How a Small Helical Binder Meets Mini-Ribonuclease 3

The surface covered by this binder is built from helices and the loop that links them, and its character is mixed. Greasy valine, alanine and methionine side chains lie among the positive charges of several lysines and arginines, with a tyrosine and a few small polar residues around them. The surface belongs to Mini-ribonuclease 3 from an unclassified Erysipelothrix, a member of the ribonuclease III family of RNA-cutting enzymes; the chain shown may be one domain of it. The binder is a 63-residue minibinder that makes its contacts through two helices.

Target sequence: MSEYNGSVLAYIGDAVLSLQVREHLVRKNISNPKSLLRASIEYVSAKSQANFISYLLENDVLDESEINIYKRGRNYKSSSIAKNADVVSYRMATGLEALWGYLYLENKSERLDVLWKSYIEFVE
Starting binder sequence: NKAEIARLKKELLRVSGEYQDEEQRNAKYMEENGGEPLPGHDRRMDRLEREAFKLSRQIAALQ

Predicted starting complex, target first:
Amino acid sequence: MSEYNGSVLAYIGDAVLSLQVREHLVRKNISNPKSLLRASIEYVSAKSQANFISYLLENDVLDESEINIYKRGRNYKSSSIAKNADVVSYRMATGLEALWGYLYLENKSERLDVLWKSYIEFVE
Amino acid sequence: NKAEIARLKKELLRVSGEYQDEEQRNAKYMEENGGEPLPGHDRRMDRLEREAFKLSRQIAALQ
């Protein structure tokens, strides 16, 4: 099991997921800035990521170790903030990013690619 | 559907508040107990997560 905490995993996972999204959109020949922004939001928004991880959890796609890594990212907190209706989505999105970071750092490239392609189908 | 959306948003805010309260209770417990998580923390987070997600989808369906 990775020794990195959920914040560190999510830090790396954010970059990995962002690269996958950017590469995907470029390969689809999206060059208009408004279209690029709109398309990227479908992948990088907390709501989209929370919806996707909920789908993965509900359909038993993730194994026990992957679920534990998700929870490590979800359960990491930084500081107190005001009550916010979106907090659950933000925490779930952080958990998804931690899972991405874990898969990347552990060289689980085949699994990462499977889940990324699933995300493309989920969004599109 | 404006009244139902308003009711659901109020409930989502309540559930999100419980989620944040649970986070704070766990953080305090871990500080005081050598990093051990609050008993039942994962179960309560899982329940609140499911509730919040269900409410979010209900709101989206009415918009």

In the starting design, helix 1 of the binder runs along the target's Lys83 to Arg91 stretch. Leu12, Leu13 and Ser16 meet Ala85, Tyr19 lies on Val88 and Arg91, Asp21 pairs with Lys83, and Glu23 pairs with Arg91. Helix 2 supplies Asp42, Asp46 and Glu49, which face Asn75, Lys71, Arg74 and Tyr70, followed by Ala52 on Val88 and Phe53 on Asn51 and Ser54. Nothing here was measured in a laboratory: the structures and the effects on binding all come from a model's predictions. Each variant below was compared with the running best, at first the starting design, and replaced it only when predicted to bind better.

The first variant carried Gln20Glu, in helix 1. With this change, the binder is expected to bind less tightly than the running best, so Gln20 stayed. Gln20 had used its side chain to hydrogen-bond to the backbone of the target's Ala82 and Asn84, while lying against Lys83 and Val87. The model gave no trustworthy placement for Glu20, so the contacts do not explain the result; on charge alone, an acid near Lys83 would have seemed reasonable.

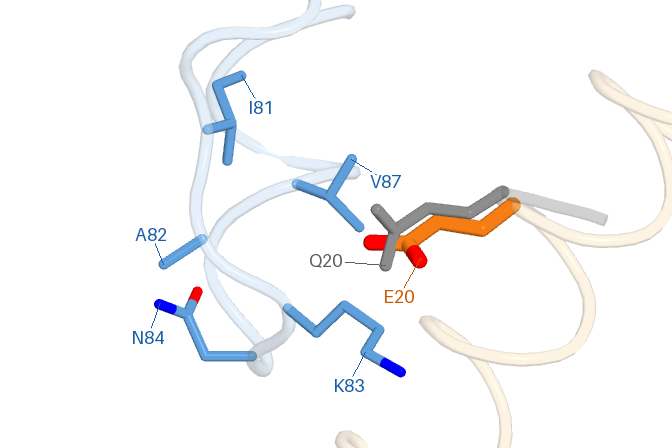
Gln20Glu near target residues Ile81, Ala82, Lys83, Asn84 and Val87, with the old side chain in gray, the new one in orange and the target's residues in blue. The close-ups each come from a single predicted structure, whose polar contacts are dashed; the discussion ignores those that don't recur across predictions.

The next variant paired Tyr19Lys in helix 1 with Ala52Ile in helix 2. Its affinity probably sinks far below that of the running best, and neither change was kept. Tyr19 had covered Val88 and Arg91 of the target, and Ala52 had also touched Val88. No reliable pose was predicted for the variant. Lysine would bring a positive charge towards Arg91, which may have hurt, but the pair cannot show how much each change contributed.

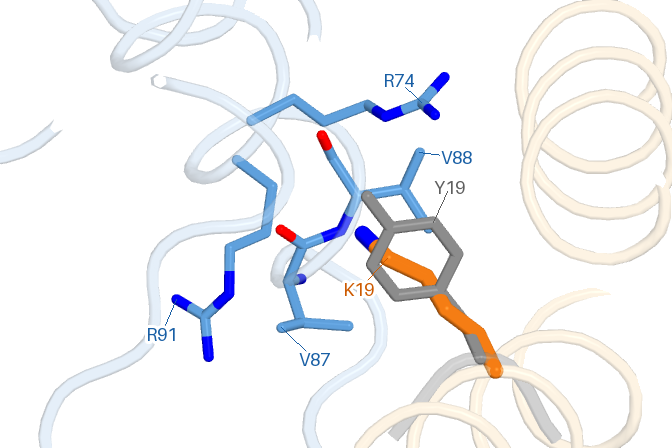
Tyr19Lys, laid onto the earlier design's pose, near target residues Arg74, Val87, Val88 and Arg91.

Ser16Ala changed a helix 1 residue facing the target's Ala85. The variant's binding to the target is predicted to underperform the running best by a wide margin, so Ser16 was retained. The serine side chain had hydrogen-bonded to the backbone of Ala85 and rested on that residue. Alanine has no hydroxyl with which to make such a bond, which may be part of the reason, though the model was not sure enough of the new pose to confirm it.

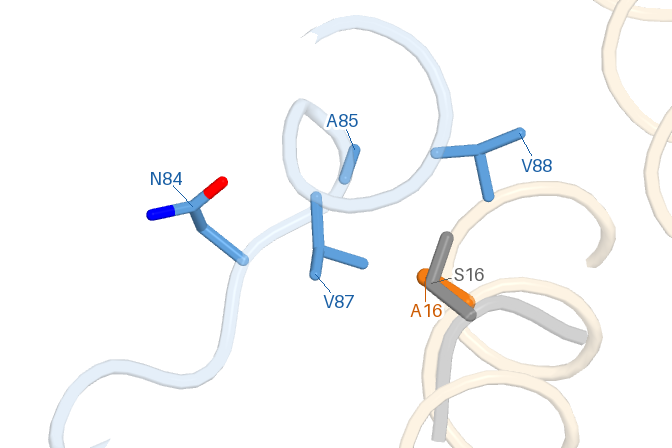
Ser16Ala near target residues Asn84, Ala85, Val87 and Val88.

Tyr19Phe returned to the aromatic position in helix 1. Binding to the target under this change is predicted to be improved, and Phe19 joined the running best. Both side chains lie on Val88 and Arg91 of the target, so the listed contacts are unchanged. What differs is the hydroxyl, which had no listed polar partner; leaving it out of a largely greasy contact may be what helped.

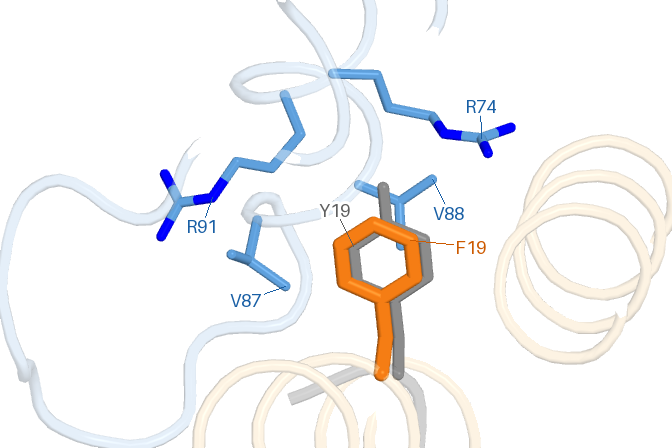
Tyr19Phe near target residues Arg74, Val87, Val88 and Arg91.

Phe19Val was then combined with Asp42Ala in helix 2. The outcome for this pair, with the running best as the point of comparison, is a large predicted loss, and both changes were dropped. Phe19 had covered Val88 and Arg91, while Asp42 had paired with the target's Lys71 and Arg74 and hydrogen-bonded to Asn75. Valine is smaller and not aromatic, and alanine has no charge, so either change could have lowered the predicted binding. No dependable pose was available to separate them.

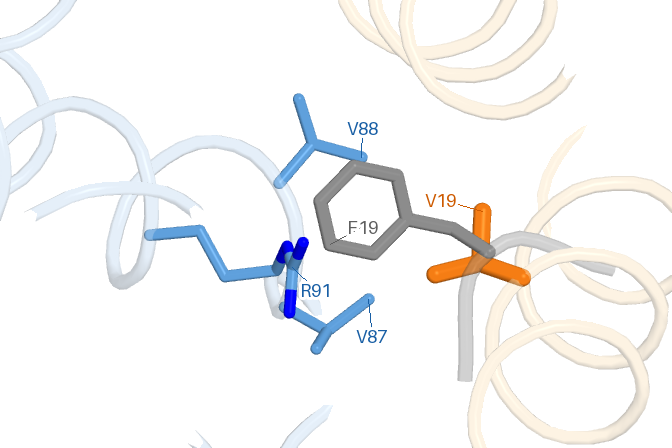
Phe19Val near target residues Val87, Val88 and Arg91.

Glu23Ile, in helix 1, came together with Glu49Gln, in helix 2. With both changes, the binder is expected to bind more tightly, and both were carried forward. Glu23 had formed a salt bridge with the target's Arg91; Ile23 still lies against that arginine, without the charge. Glu49 had bonded to Tyr70 and paired with Arg74, whereas Gln49 hydrogen-bonds to both. Gln20 lost its bonds to the backbone of Ala82 and Asn84. The gain may reflect neutral side chains keeping useful contacts, but it belongs to the pair, not to either change alone.

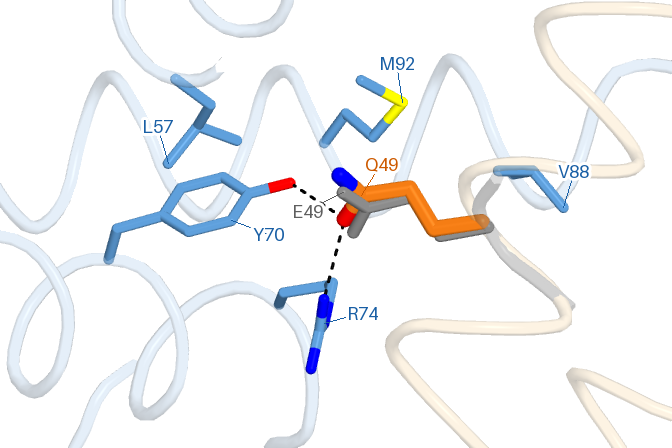
Glu49Gln near target residues Leu57, Tyr70, Arg74, Val88 and Met92.

Ser16Thr added a methyl group at the Ala85 contact. The variant's affinity probably sinks below that of the running best, and Ser16 remained. Serine had bonded to the backbone of Ala85; threonine's side chain bonded to the backbone of Asn84 instead, and touched Val87 and Val88 as well as Ala85. On paper that is more contact, not less, so the contacts do not account for the predicted loss.

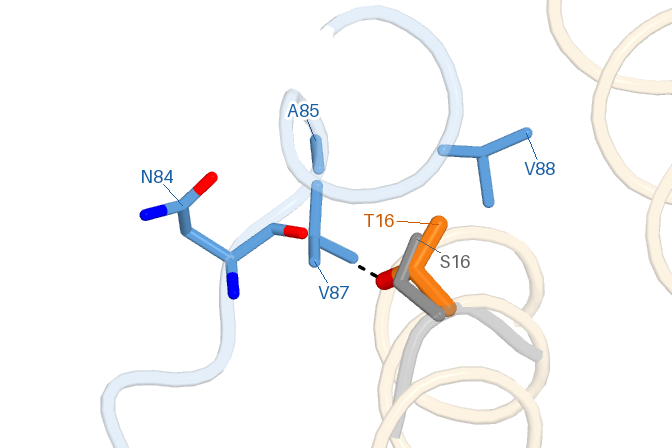
Ser16Thr near target residues Asn84, Ala85, Val87 and Val88.

Ala52Ile, seen earlier only as half of a pair, was now made by itself in helix 2. Its binding to the target is predicted to underperform the running best badly, so Ala52 stayed. Alanine had made a small contact with the target's Val88. Isoleucine is much larger, and a likely reason is that there is too little room for it, although the new pose was too uncertain to show a clash.

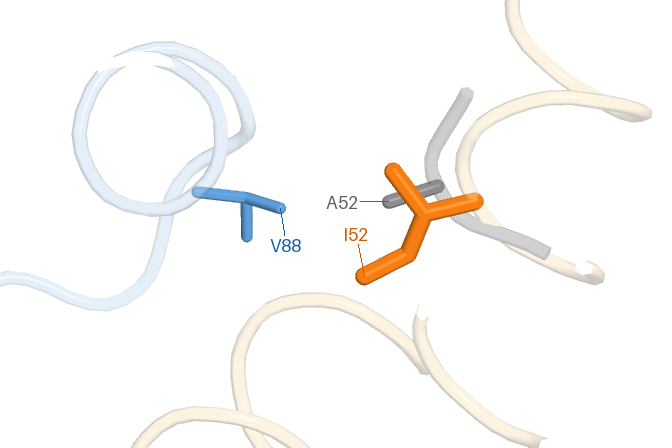
Ala52Ile near target residue Val88.

Ser56Gln lengthened a side chain near the end of helix 2. Binding to the target under this change is predicted to be improved, and Gln56 was carried forward. Ser56 had no steady contact with the target. Gln56 hydrogen-bonds to the target's Ser89, probably because its longer polar side chain can reach that far.

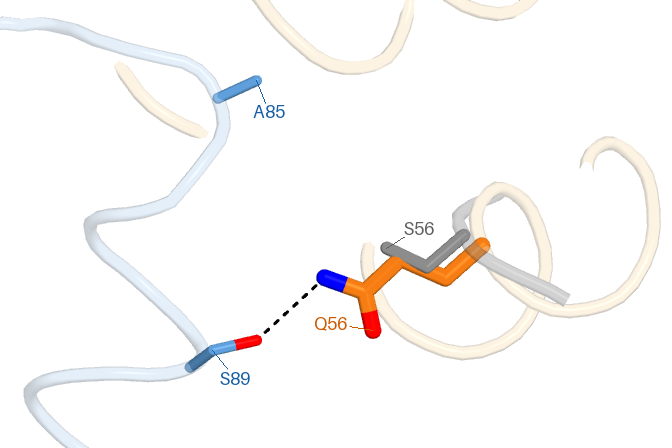
Ser56Gln near target residues Ala85 and Ser89.

Phe53Met replaced an aromatic side chain in helix 2 with a flexible, unbranched one. The outcome for this variant, set against the running best, is a predicted gain, and Met53 was kept. Phe53 had rested on the target's Asn51 and Ser54; Met53 moved its contact to Met92. Matching one greasy, flexible side chain with another may suit this spot better than placing an aromatic ring over polar neighbors.

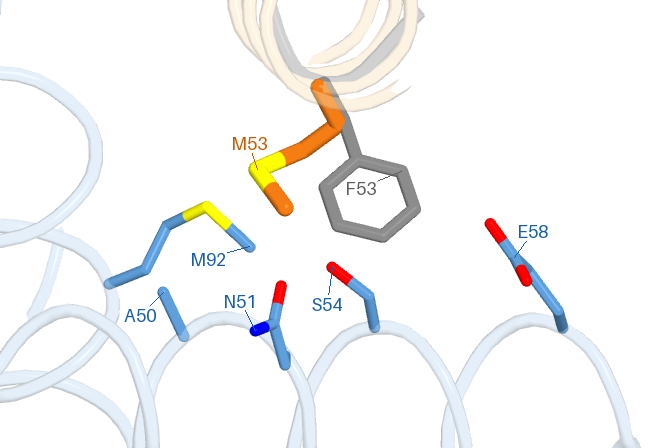
Phe53Met near target residues Ala50, Asn51, Ser54, Glu58 and Met92.

Ser16Asn and Gln24Phe, both in helix 1, were made together. With them, the binder is expected to bind just as tightly, so the running best did not change. Asn16 made side-chain hydrogen bonds to the backbone of Ala85, Val87 and Val88, more than Ser16 had made. Phe24 lay on the target's Lys77, as Gln24 had. Gln20, however, lost a bond to the backbone of Ser80, a loss that may have offset the gains.

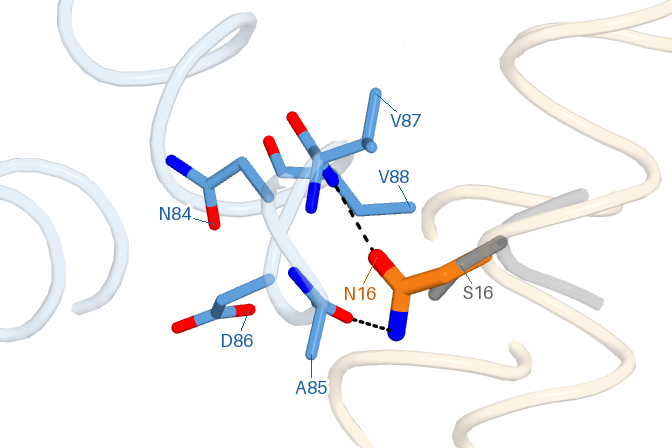
Ser16Asn near target residues Asn84, Ala85, Asp86, Val87 and Val88.

Ser16Ala was tried again, this time alongside Gln20Glu. The variant's affinity probably stays level with the running best, and neither change was adopted. Ala16 still touched Ala85 but lost the bond to its backbone. Glu20 gave up Gln20's bond to the backbone of Ser80, kept its contact with Lys83, and formed a salt bridge with the target's Arg91. The new charge pair may have made up for the lost hydrogen bonds, though the pair of changes cannot prove it.

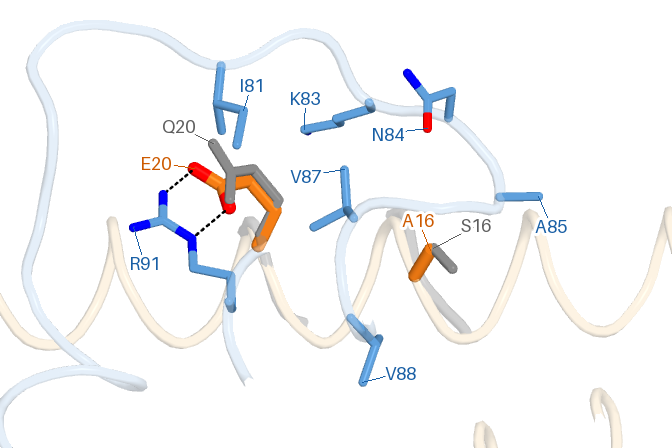
Ser16Ala and Gln20Glu near target residues Ile81, Lys83, Asn84, Ala85, Val87, Val88 and Arg91.

Gln20Glu next appeared with His41Phe, at the start of helix 2. This variant's binding to the target is predicted to outperform the running best, and both changes were carried forward. Glu20 again paired with Arg91, and it lay against Ile81 and Lys83. His41 had made only a glancing contact with the target's Asn75, while Phe41 rested firmly on it. Asp42 exchanged its hydrogen bond to Asn75 for a salt bridge with Lys71. Extra contact from the larger Phe41 may have helped, but the two changes were not separated.

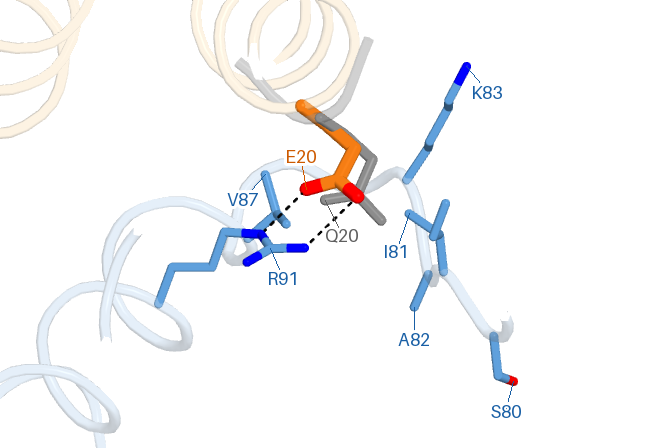
Gln20Glu near target residues Ser80, Ile81, Ala82, Lys83, Val87 and Arg91.

Gln49Met exchanged a polar side chain in helix 2 for a greasy one. Binding to the target under this change is predicted to be impaired, and Gln49 stayed. Gln49 had hydrogen-bonded to Tyr70 and Arg74 while touching Met92. Met49 kept the Met92 contact and added Leu57, but it cannot make those hydrogen bonds, and their loss is the likely reason.

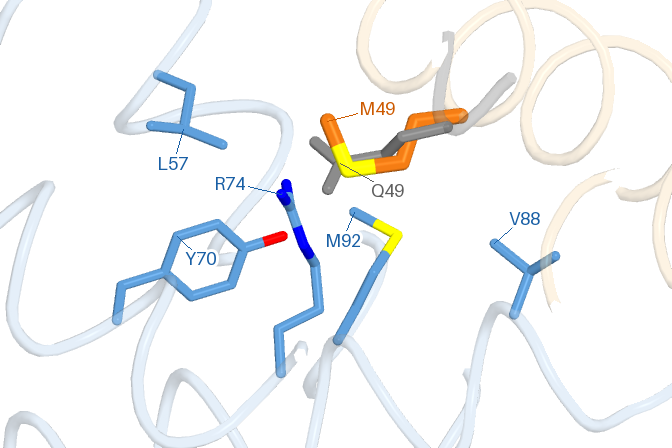
Gln49Met near target residues Leu57, Tyr70, Arg74, Val88 and Met92.

Glu20Arg reversed the charge at position 20 of helix 1. The outcome, with the running best as the point of comparison, is predicted to be a wash, so Glu20 remained. Arg20 still lay against the target's Ile81 and Lys83, but the salt bridge with Arg91 was gone, as was the one between the binder's Asp21 and Lys83. The contacts suggest a loss that the prediction does not show, and they offer no explanation.

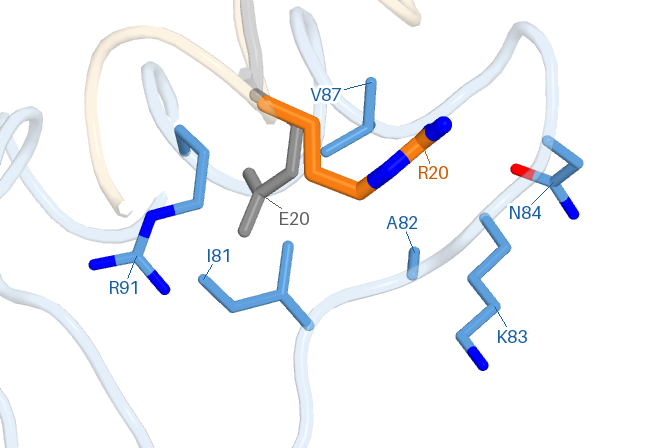
Glu20Arg near target residues Ile81, Ala82, Lys83, Asn84, Val87 and Arg91.

Leu13Val trimmed a greasy side chain in helix 1. With it, the binder is expected to bind about as tightly as before, and Leu13 was retained. Leu13 had touched the target's Asn84, and Val13 touched Ala85 instead. One modest greasy contact replaced another, which may be why little changed.

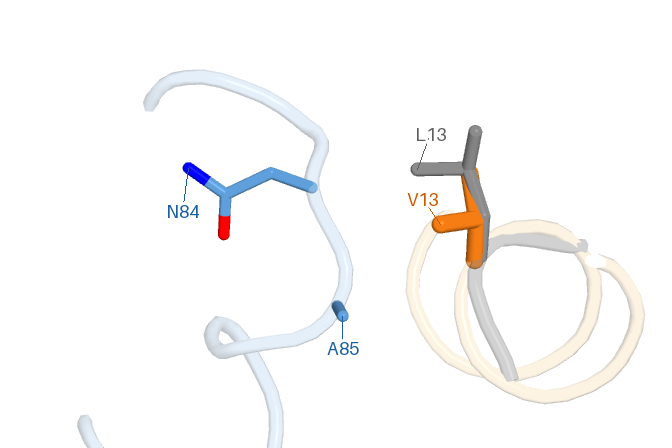
Leu13Val near target residues Asn84 and Ala85.

Ala52Val put a mid-sized side chain on helix 2 where it faces Val88. The variant's affinity probably stays level with the running best, and Ala52 was kept. Val52 held the same contact with Val88, while Ser16 lost its contact and hydrogen bond with Ala85. Valine is smaller than isoleucine, which may be why it was tolerated here.

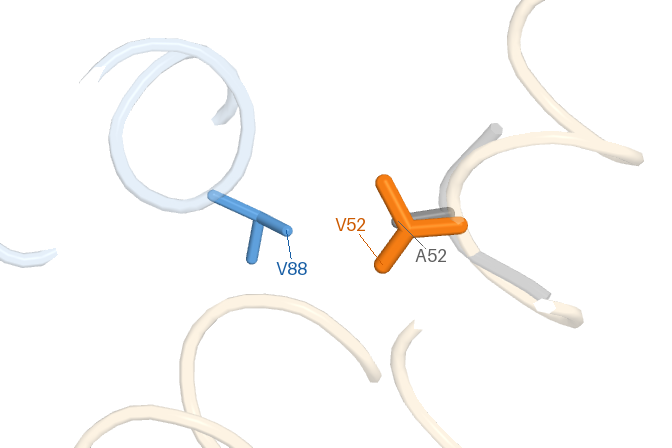
Ala52Val near target residue Val88.

Gln49Val and Met53Gln changed two neighboring contacts in helix 2. The variant's binding to the target is predicted to underperform the running best, and neither change was adopted. Val49 still touched Arg74 and Met92 but lost the hydrogen bonds to Tyr70 and Arg74. Gln53 gained a hydrogen bond to Ser54 and kept Met92, but gave up Ala50 and Asn51. Swapping polar for greasy at one site and greasy for polar at the other may have hurt at both, though the shares are unknown.

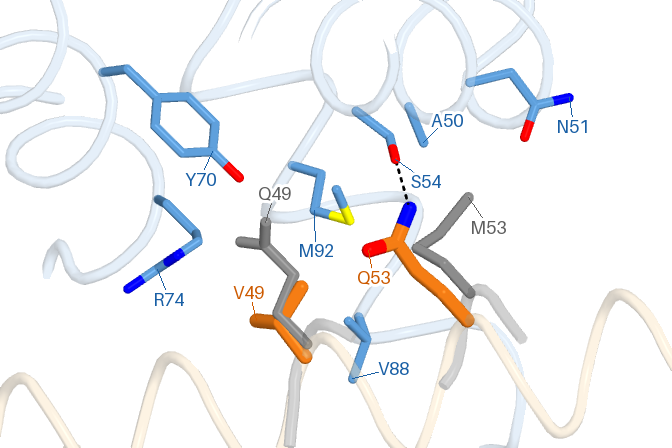
Gln49Val and Met53Gln near target residues Ala50, Asn51, Ser54, Tyr70, Arg74, Val88 and Met92.

Met53Phe restored the original aromatic side chain in the later setting. Binding to the target under this change is predicted to be impaired, so Met53 stayed. Met53 had touched Ala50, Asn51 and Met92; Phe53 went back to Asn51 and Ser54. The lost contact with greasy Met92 is a plausible reason, and it agrees with the earlier change in the opposite direction.

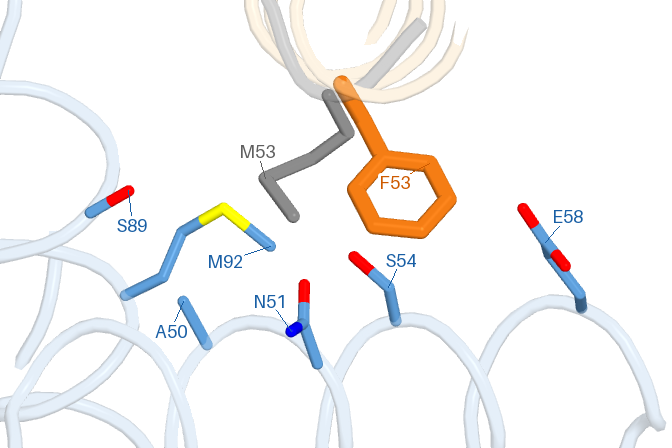
Met53Phe near target residues Ala50, Asn51, Ser54, Glu58, Ser89 and Met92.

The overall best design is therefore the one carrying Tyr19Phe, Gln20Glu, Glu23Ile, His41Phe, Glu49Gln, Phe53Met and Ser56Gln. It is predicted to bind far better than the starting design, and the model is confident of its interface.

Final binder sequence: NKAEIARLKKELLRVSGEFEDEIQRNAKYMEENGGEPLPGFDRRMDRLQREAMKLQRQIAALQ

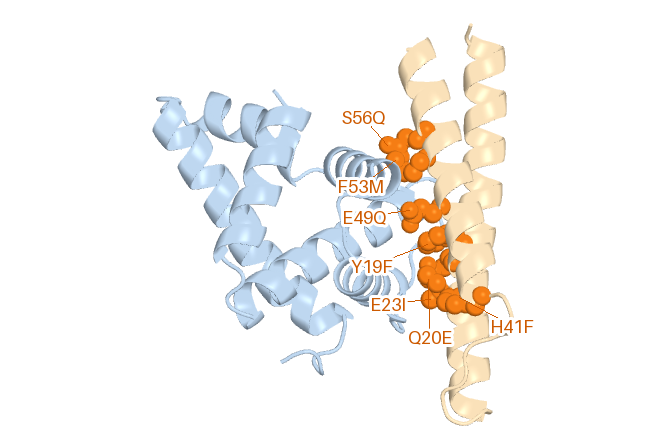
The whole final complex, with the target in pale blue, the binder in pale orange, and the side chains that differ from the start shown as orange spheres.

For this target, the predictions favor a binder that places a flat aromatic side chain without a hydroxyl at position 19, over Val88 and Arg91. At position 49 they favor a glutamine that can hydrogen-bond to Tyr70 and Arg74; both greasy replacements were predicted to do worse, though one came with a second change. Position 53 favors methionine, near Ala50 and Met92, over phenylalanine, and position 56 favors a polar side chain long enough to reach Ser89. Position 52 should stay small: alanine and valine were predicted to be equivalent, and isoleucine much worse.

Other lessons are less certain. Ile23 and Phe41 belong to the best design, but each arrived with a partner, so their separate worth is unknown. Position 20 depends on its surroundings, and its salt bridge with Arg91 does not look essential, since arginine there was predicted to do as well as glutamate. At position 16, serine is the safe choice: alanine alone and threonine were predicted to be worse, while asparagine and a second alanine variant held level only alongside other changes. Leucine and valine appear interchangeable at position 13. Asp21, Asp42 and Asp46 set negative charges against Lys83, Lys71 and Arg74, which is sensible chemistry for so basic a surface, but Asp42 was changed only in a pair and the other two never were. The main things to avoid are bulk against Val88 at position 52, the loss of hydrogen bonding at position 49, and the assumption that a longer list of contacts must bring a better predicted affinity.